# Fitting a minibinder to a bacterial Clan AA aspartic protease

The site on this bacterial Clan AA aspartic protease poses a problem of mixed chemistry. Its strands and loops set aromatic rings, leucines and prolines beside charged side chains and backbone polar groups, so a binder must cover nonpolar surface without leaving polar atoms stripped of water and unpaired. All structures and effects here are computed predictions, with no binding measurements behind them.

Target sequence: MGRIIAQTKITNLSDESKSIRCGLFVDTGAGALILPAAWKEQLGDFLYSEPVELQLANGDVVRGQTCWPAKIEIDGFRPVSNEVIFMGGEDEDDLQEPLLGYVILEQAQAAVDMLGHRLVPVKYIDMK

Starting 73-residue minibinder: DIEPGKPVLYRLSPDLYAVVQQLARRRPDLQVNPPDRPARHVEEDGRRYIEFDLYVEASVPEKVLDFLRRLLQ

The two are predicted to dock like this:
């Protein structure tokens, strides 16, 4: 059994010609939409961009940028707008996975179906 | 289009209206729904929209004004 991947289009609302289609790993332990820093060039400059630092479990600090506003369209769900966090940098490994966090899932009214290994609309969860 | 100095009525999808609200919270030179007028929910052709007034000061930076123009069509 693999991880849940959500096919998603991410658009920079400050320059709508700049967008990415990608698979995001669903991670309800993450709050935000987190992308590898290397992807920032494809999305260009955002209206607001600020540095952010996150402390890993081993005590190391990883730098990134939180950028706003982005349009986030998970295939099959209503579009939402929020921040995107670009983690890592040119000096770090490109191991940052693209993560779809719970804040975005809640906005899109998407729930995790553990039995089907997919995202489903919230109302379908009640049918089990 | 945008006309600084007076409230103008716009329509946006709920997700884009949320963007305008967040922008106005970041900037005192923007006001959404002057204090006495709430936004209205409108449905047209099965799609939901939010009607709202936006007041933009003449001093608003061009970068922000250009962003609003693209967002508001």
């Amino acid at each position: 059994m693999g991880r849940i991947i959500a096919q998603t289009k991410i658009t920079n609302l400050s320059d709508e010609s700049k967008s990415i289609r990608c698979g995001l790993f669903v991670d309800t332990g993450a709050g935000a939409l987190i992308l590898p820093a290397a992807w920032k060039e494809q999305l260009g400059d955002f209206l607001y961009s600020e540095p952010v630092e996150l402390q890993l479990a081993n005590g190391d600090v990883v730098r990134g940028q939180t950028c706003w506003p982005a349009k986030i369209e998970i295939d099959g769900f209503r579009p939402v707008s929020n921040e995107v966090i670009f983690m890592g940098g040119e000096d770090e490994d490109d191991l940052q996975e693209p993560l779809l966090g719970y804040v975005i899932l809640e906005q899109a009214q998407a729930a995790v179906d553990m039995l089907g290994h997919r995202l489903v609309p919230v109302k379908y969860i009640d049918m089990k | 289009d945008i006309e600084p100095g007076k409230p103008v009525l716009y329509r946006l999808s709920p997700d884009l209206y949320a963007v305008v609200q967040q922008l106005a919270r970041r900037r005192p030179d923007l006001q959404v729904n002057p204090p006495d007028r709430p936004a209205r929910h409108v449905e047209e052709d099965g799609r939901r929209y939010i009607e709202f007034d936006l007041y933009v000061e003449a001093s608003v930076p061009e970068k922000v004004l250009d962003f609003l123009r693209r967002l508001l069509q």

The binder's first helix runs past target Pro79, Trp68 and Tyr48, while its second meets target Leu13, Ser14 and Leu47. Each step mutates the parent sequence, meaning the best binder so far.

## The two contact helices

Step 1 changes aspartate 15 to isoleucine, glutamine 22 to tyrosine and lysine 63 to phenylalanine. Predicted binding is greatly reduced. In the parent, Asp15 rests on target Pro79 and Val80, Gln22 hydrogen-bonds to target Trp68, and Lys63 to the backbone of target Leu47. The variant has no reliable placement; losing those hydrogen bonds is one possible cause.

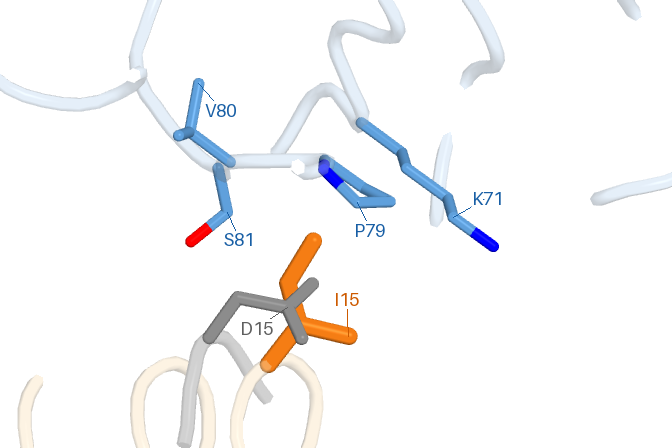
Aspartate 15 to isoleucine, with the old side chain gray, the new one orange, and target Lys71, Pro79, Val80 and Ser81 blue. The close-ups each come from a single predicted structure, whose polar contacts are dashed; some don't hold up in repeat predictions, and the text doesn't count them.

Step 2, arginine 26 to tryptophan, lysine 63 to tryptophan and phenylalanine 67 to threonine, is computed to be strongly unfavorable. The binding mode becomes uncertain. Tryptophan cannot reproduce Arg26's salt bridge to target Glu83, and threonine is probably too small to replace a ring lying against target Leu13, Ser14, Leu47 and Pro69.

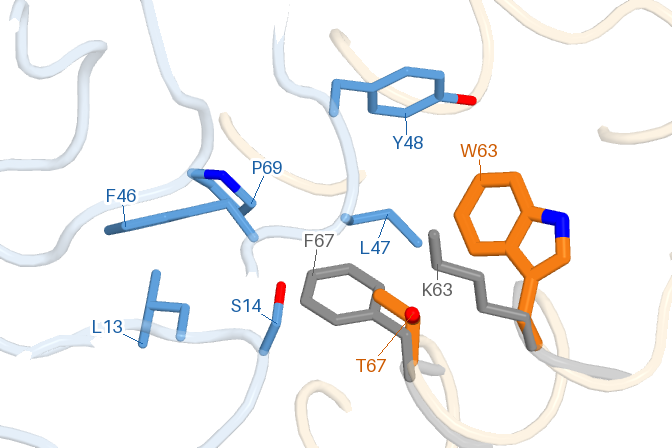
Phenylalanine 67 to threonine and lysine 63 to tryptophan, overlaid on the parent's pose near target Leu13, Leu47, Tyr48 and Pro69.

## The first helix and nearby loops

Step 3 changes arginine 25 to aspartate, and predicted binding is essentially unchanged. Neither side chain holds a target contact, which may explain why charge reversal is tolerated. Arginine stays.

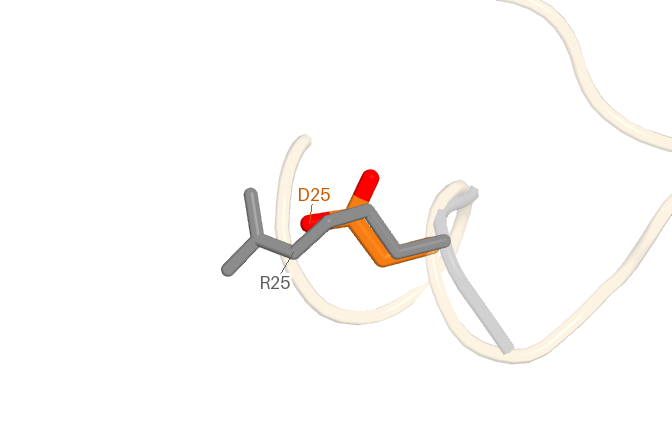
Arginine 25 to aspartate, with no target residue nearby.

Step 4, arginine 27 to tryptophan, is computed to be roughly neutral. This loop arginine only grazes target Tyr48. Tryptophan finds no lasting partner, binder Leu23 loses its own contact with Tyr48, and the mutation is dropped.

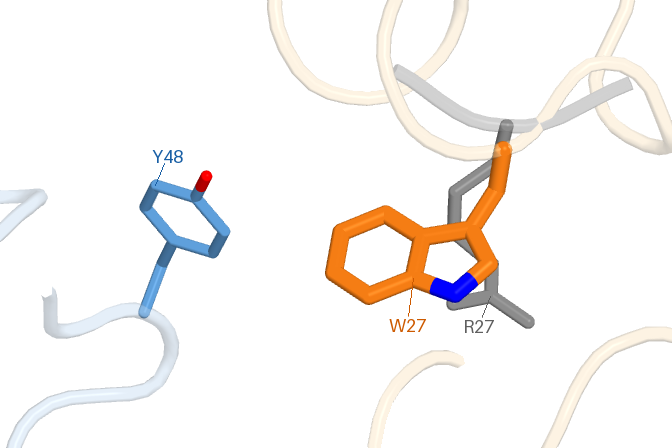
Arginine 27 to tryptophan near target Tyr48.

Step 5 combines valine 19 to isoleucine, glutamine 22 to asparagine and leucine 23 to tryptophan, and badly underperforms in silico. All three original residues touch target Trp68. Added bulk could crowd that ring, and a shorter amide could miss its hydrogen bond, but the modelled complex is too uncertain to tell.

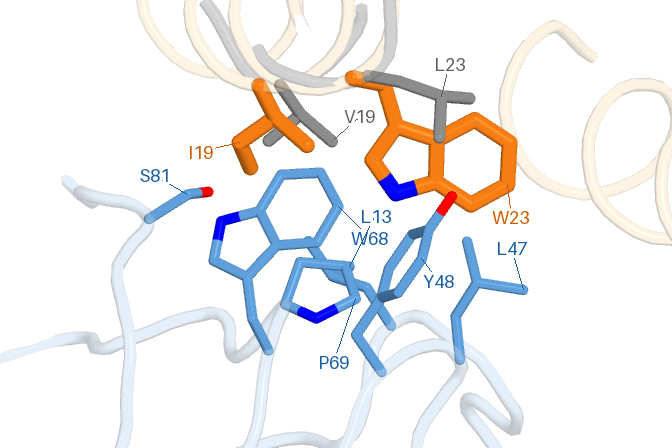
Valine 19 to isoleucine and leucine 23 to tryptophan, overlaid on the parent's pose near target Tyr48, Trp68 and Pro69.

Step 6, aspartate 1 to glycine, leaves predicted binding about the same. The binder's terminal residue does not engage the target in either form, and the parent sequence stands.

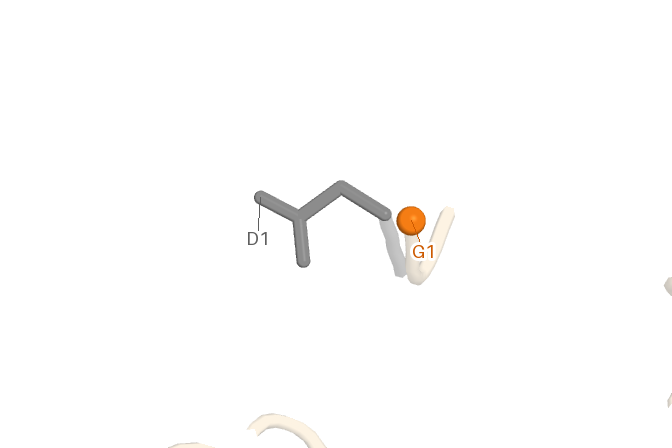
Aspartate 1 to glycine, with no target residue nearby.

Step 7 changes alanine 18 to threonine and is predicted to strengthen binding, so Thr18 joins the parent sequence. Neither residue makes a steady target contact. On the other helix, binder Arg70 gains a hydrogen bond to the backbone of target Leu13, suggesting an indirect effect whose mechanism is unclear.

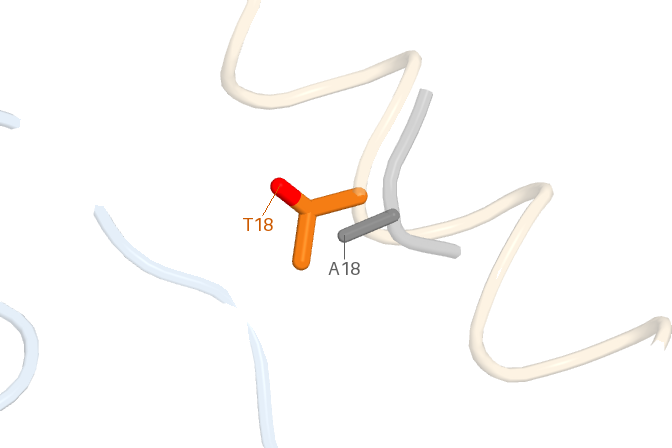
Alanine 18 to threonine, with no target residue nearby.

## Polar edges, nonpolar center and scaffold

Step 8, arginine 27 to methionine with arginine 70 to methionine, is expected to reduce affinity. In this parent, Arg27 hydrogen-bonds to target Tyr48, and Arg70 to the backbone of target Leu13 and Ser14. Met27 only brushes Tyr48, and Met70 simply leans on Ser14. The missing hydrogen-bond donors probably account for the cost.

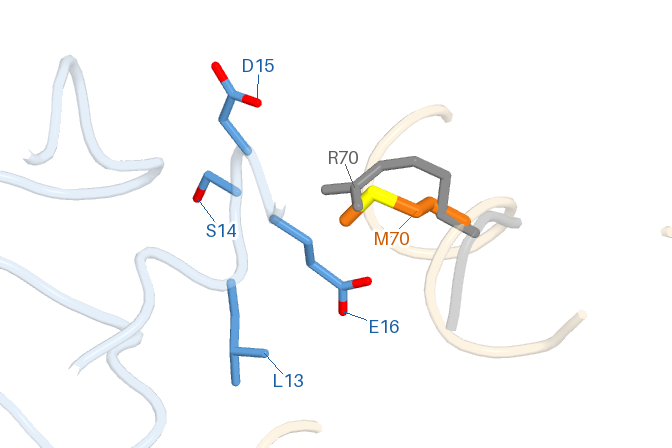
Arginine 70 to methionine beside target Leu13, Ser14, Asp15 and Glu16.

Step 9 changes aspartate 15 to phenylalanine, leucine 23 to lysine and lysine 63 to alanine, and is predicted to weaken binding severely. No dependable pose emerges. Lys23 would bring charge to where leucine meets target Tyr48 and Trp68, and Ala63 would offer target Leu47 less surface, but the three effects cannot be separated.

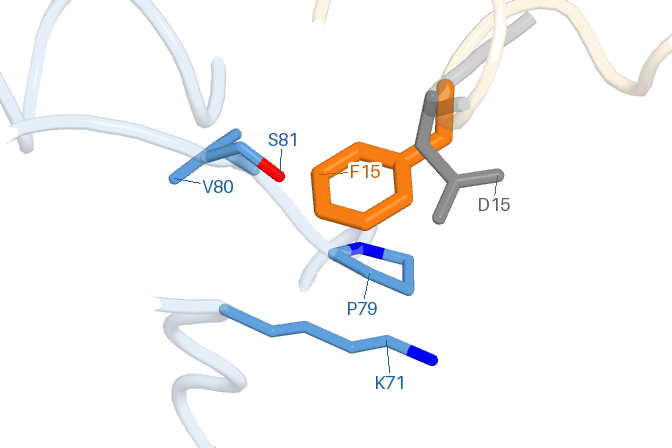
Aspartate 15 to phenylalanine, overlaid on the parent's pose near target Lys71, Pro79, Val80 and Ser81.

With histidine 41 to arginine in step 10, predicted binding hardly moves, and histidine is retained. This strand position lies outside the interface. Binder Arg70 loses its bond to target Leu13, so that bond appears dispensable.

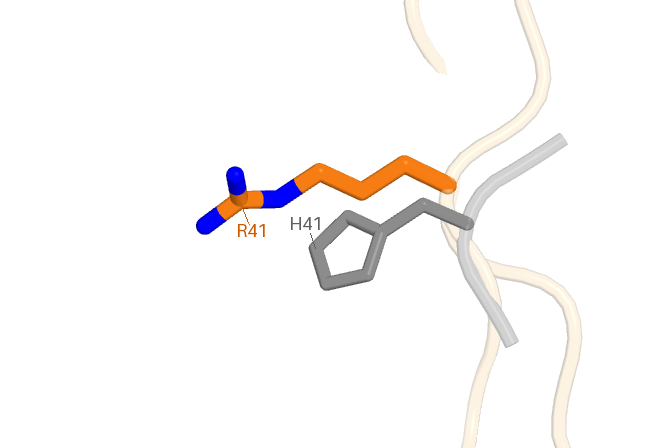
Histidine 41 to arginine, with no target residue nearby.

Step 11, phenylalanine 67 to leucine, is computed to be highly unfavorable. The parent's ring spans target Leu13, Ser14, Leu47 and Pro69, and this mutation alone leaves the binder without a convincing placement. Leucine is also hydrophobic, so the ring's size and flat shape seem to be what matter.

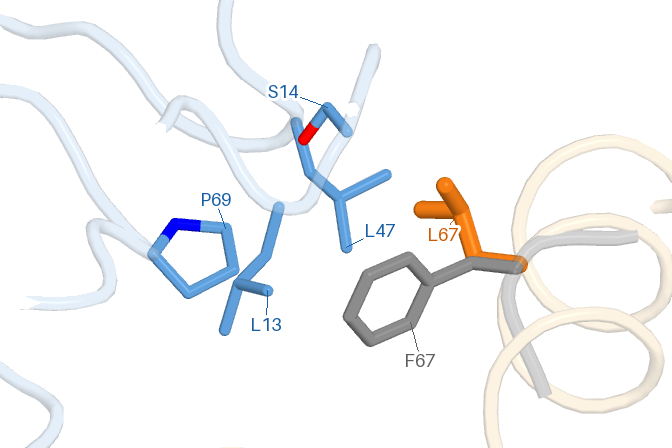
Phenylalanine 67 to leucine, overlaid on the parent's pose among target Leu13, Ser14, Leu47 and Pro69.

Step 12 pairs leucine 23 to alanine with arginine 70 to glutamate, and predicted binding is sharply reduced. The pose is again unreliable. Alanine would cover less of target Tyr48 and Trp68, while glutamate cannot donate hydrogen bonds to the target's backbone carbonyls. Either could be responsible.

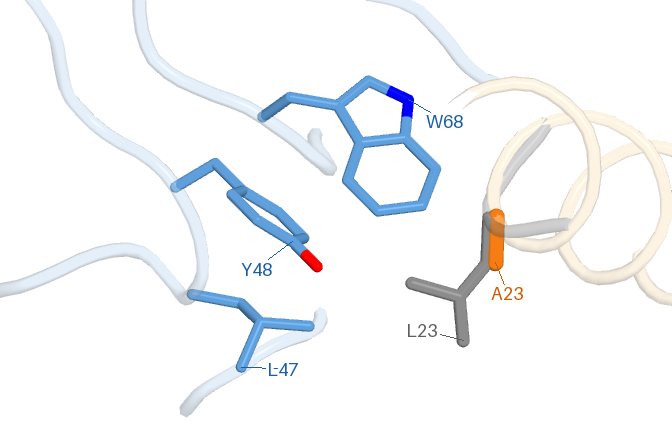
Leucine 23 to alanine, overlaid on the parent's pose near target Leu47, Tyr48 and Trp68.

## Along the target's strands

Step 13, aspartate 15 to leucine with leucine 30 to valine, is expected to enhance affinity, and both are carried forward. Binder Asp15 only skims target Lys71, Pro79 and Ser81, whereas Leu15 settles against these and Val80. Binder Phe67 and Arg70 meanwhile lose contacts with target Leu13. Since position 30 stays off the target, the new packing is the likelier cause, though it is not tested alone.

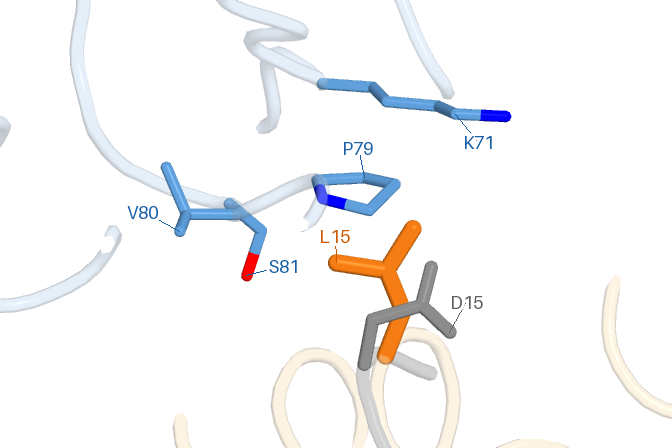
Aspartate 15 to leucine beside target Lys71, Pro79, Val80 and Ser81.

Step 14 changes arginine 26 to tyrosine and underperforms in silico. Arginine lies along target Tyr48 and Trp68 and pairs its charge with Glu83; tyrosine keeps none of this. Contacts gained by binder Leu16 and Lys63 apparently do not compensate.

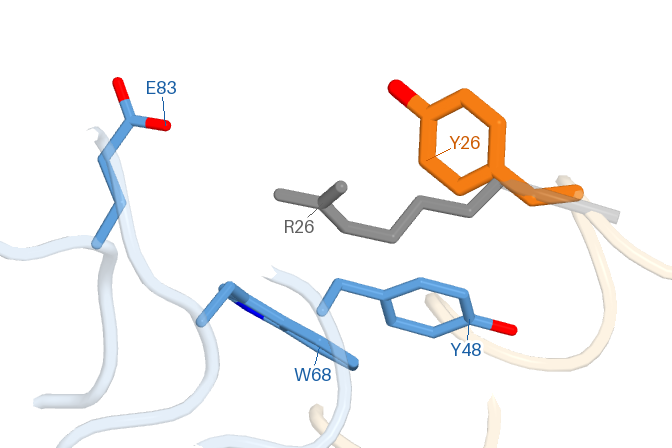
Arginine 26 to tyrosine near target Tyr48, Trp68 and Glu83.

## Around target Leu13 and Leu47

Step 15 changes proline 4 to leucine, leucine 15 to phenylalanine and arginine 27 to alanine. Predicted binding is improved, and all three enter the parent sequence. Phe15 keeps leucine's partners and also reaches target Leu13, as binder Val19 and Phe67 now do, while binder Gln22 gains contact with target Ser81. Position 4 stays clear of the target, and Ala27 gives up a hydrogen bond to target Tyr48. Broader packing plausibly explains the gain, and Phe15 by itself seems an unlikely cause of the loss in step 9.

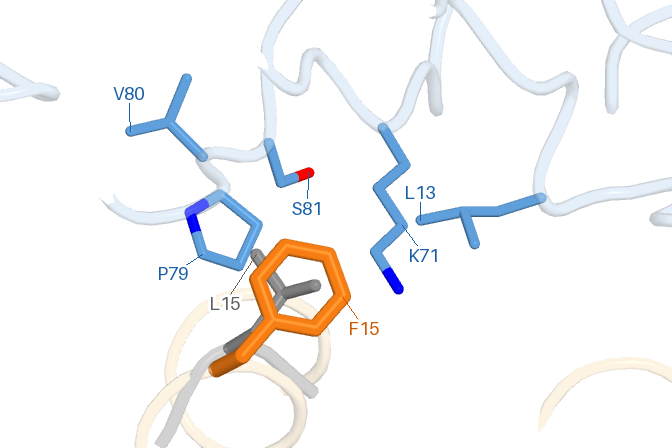
Leucine 15 to phenylalanine beside target Leu13, Lys71, Pro79, Val80 and Ser81.

Step 16, alanine 27 to lysine, lysine 63 to glutamate and phenylalanine 67 to methionine, is predicted to weaken binding greatly. Position 27 still only grazes target Tyr48. Glu63 stays against target Leu47 but loses the backbone hydrogen bond, and Met67 misses target Leu13 and Trp68. As in step 11, the missing ring is a likely contributor.

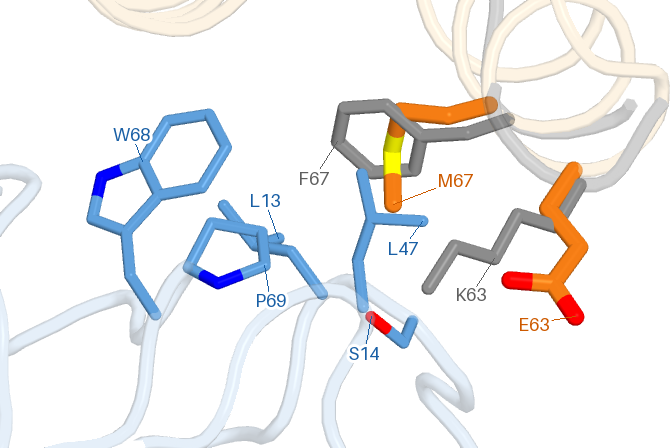
Phenylalanine 67 to methionine and lysine 63 to glutamate near target Leu13, Ser14, Leu47, Trp68 and Pro69.

## The whole interface

The best design comes from step 15 and far outperforms the start in silico. It carries Leu4, Phe15, Thr18, Ala27 and Val30, and its interface is modelled with confidence.

Final sequence: DIELGKPVLYRLSPFLYTVVQQLARRAPDVQVNPPDRPARHVEEDGRRYIEFDLYVEASVPEKVLDFLRRLLQ

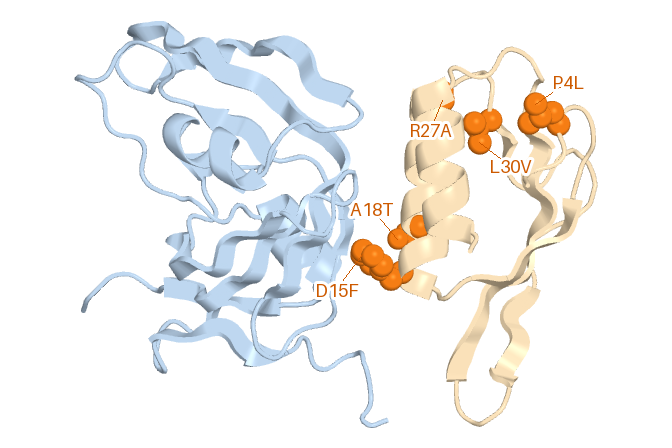
The final complex, with the target pale blue, the binder pale orange and side chains that differ from the start as orange spheres.

On the binder's first helix, the predictions favor a large hydrophobic residue at 15, against target Leu13, Lys71 and Pro79 through Ser81. They favor keeping aliphatic Val19 and Leu23 and hydrogen-bonding Gln22 around target Trp68, although these are only mutated in combination. Position 26 suits arginine, which combines packing on aromatic rings with a salt bridge to target Glu83. Thr18 appears to help indirectly.

On the second helix, they favor phenylalanine at 67, flanked by the long donors Lys63 and Arg70, which reach the target's backbone. They argue most directly against replacing the ring at 67 with a smaller side chain or trading Arg26 for an aromatic residue. Less directly, they disfavor acidic residues at 63 and 70, and charge or a large size change at 23.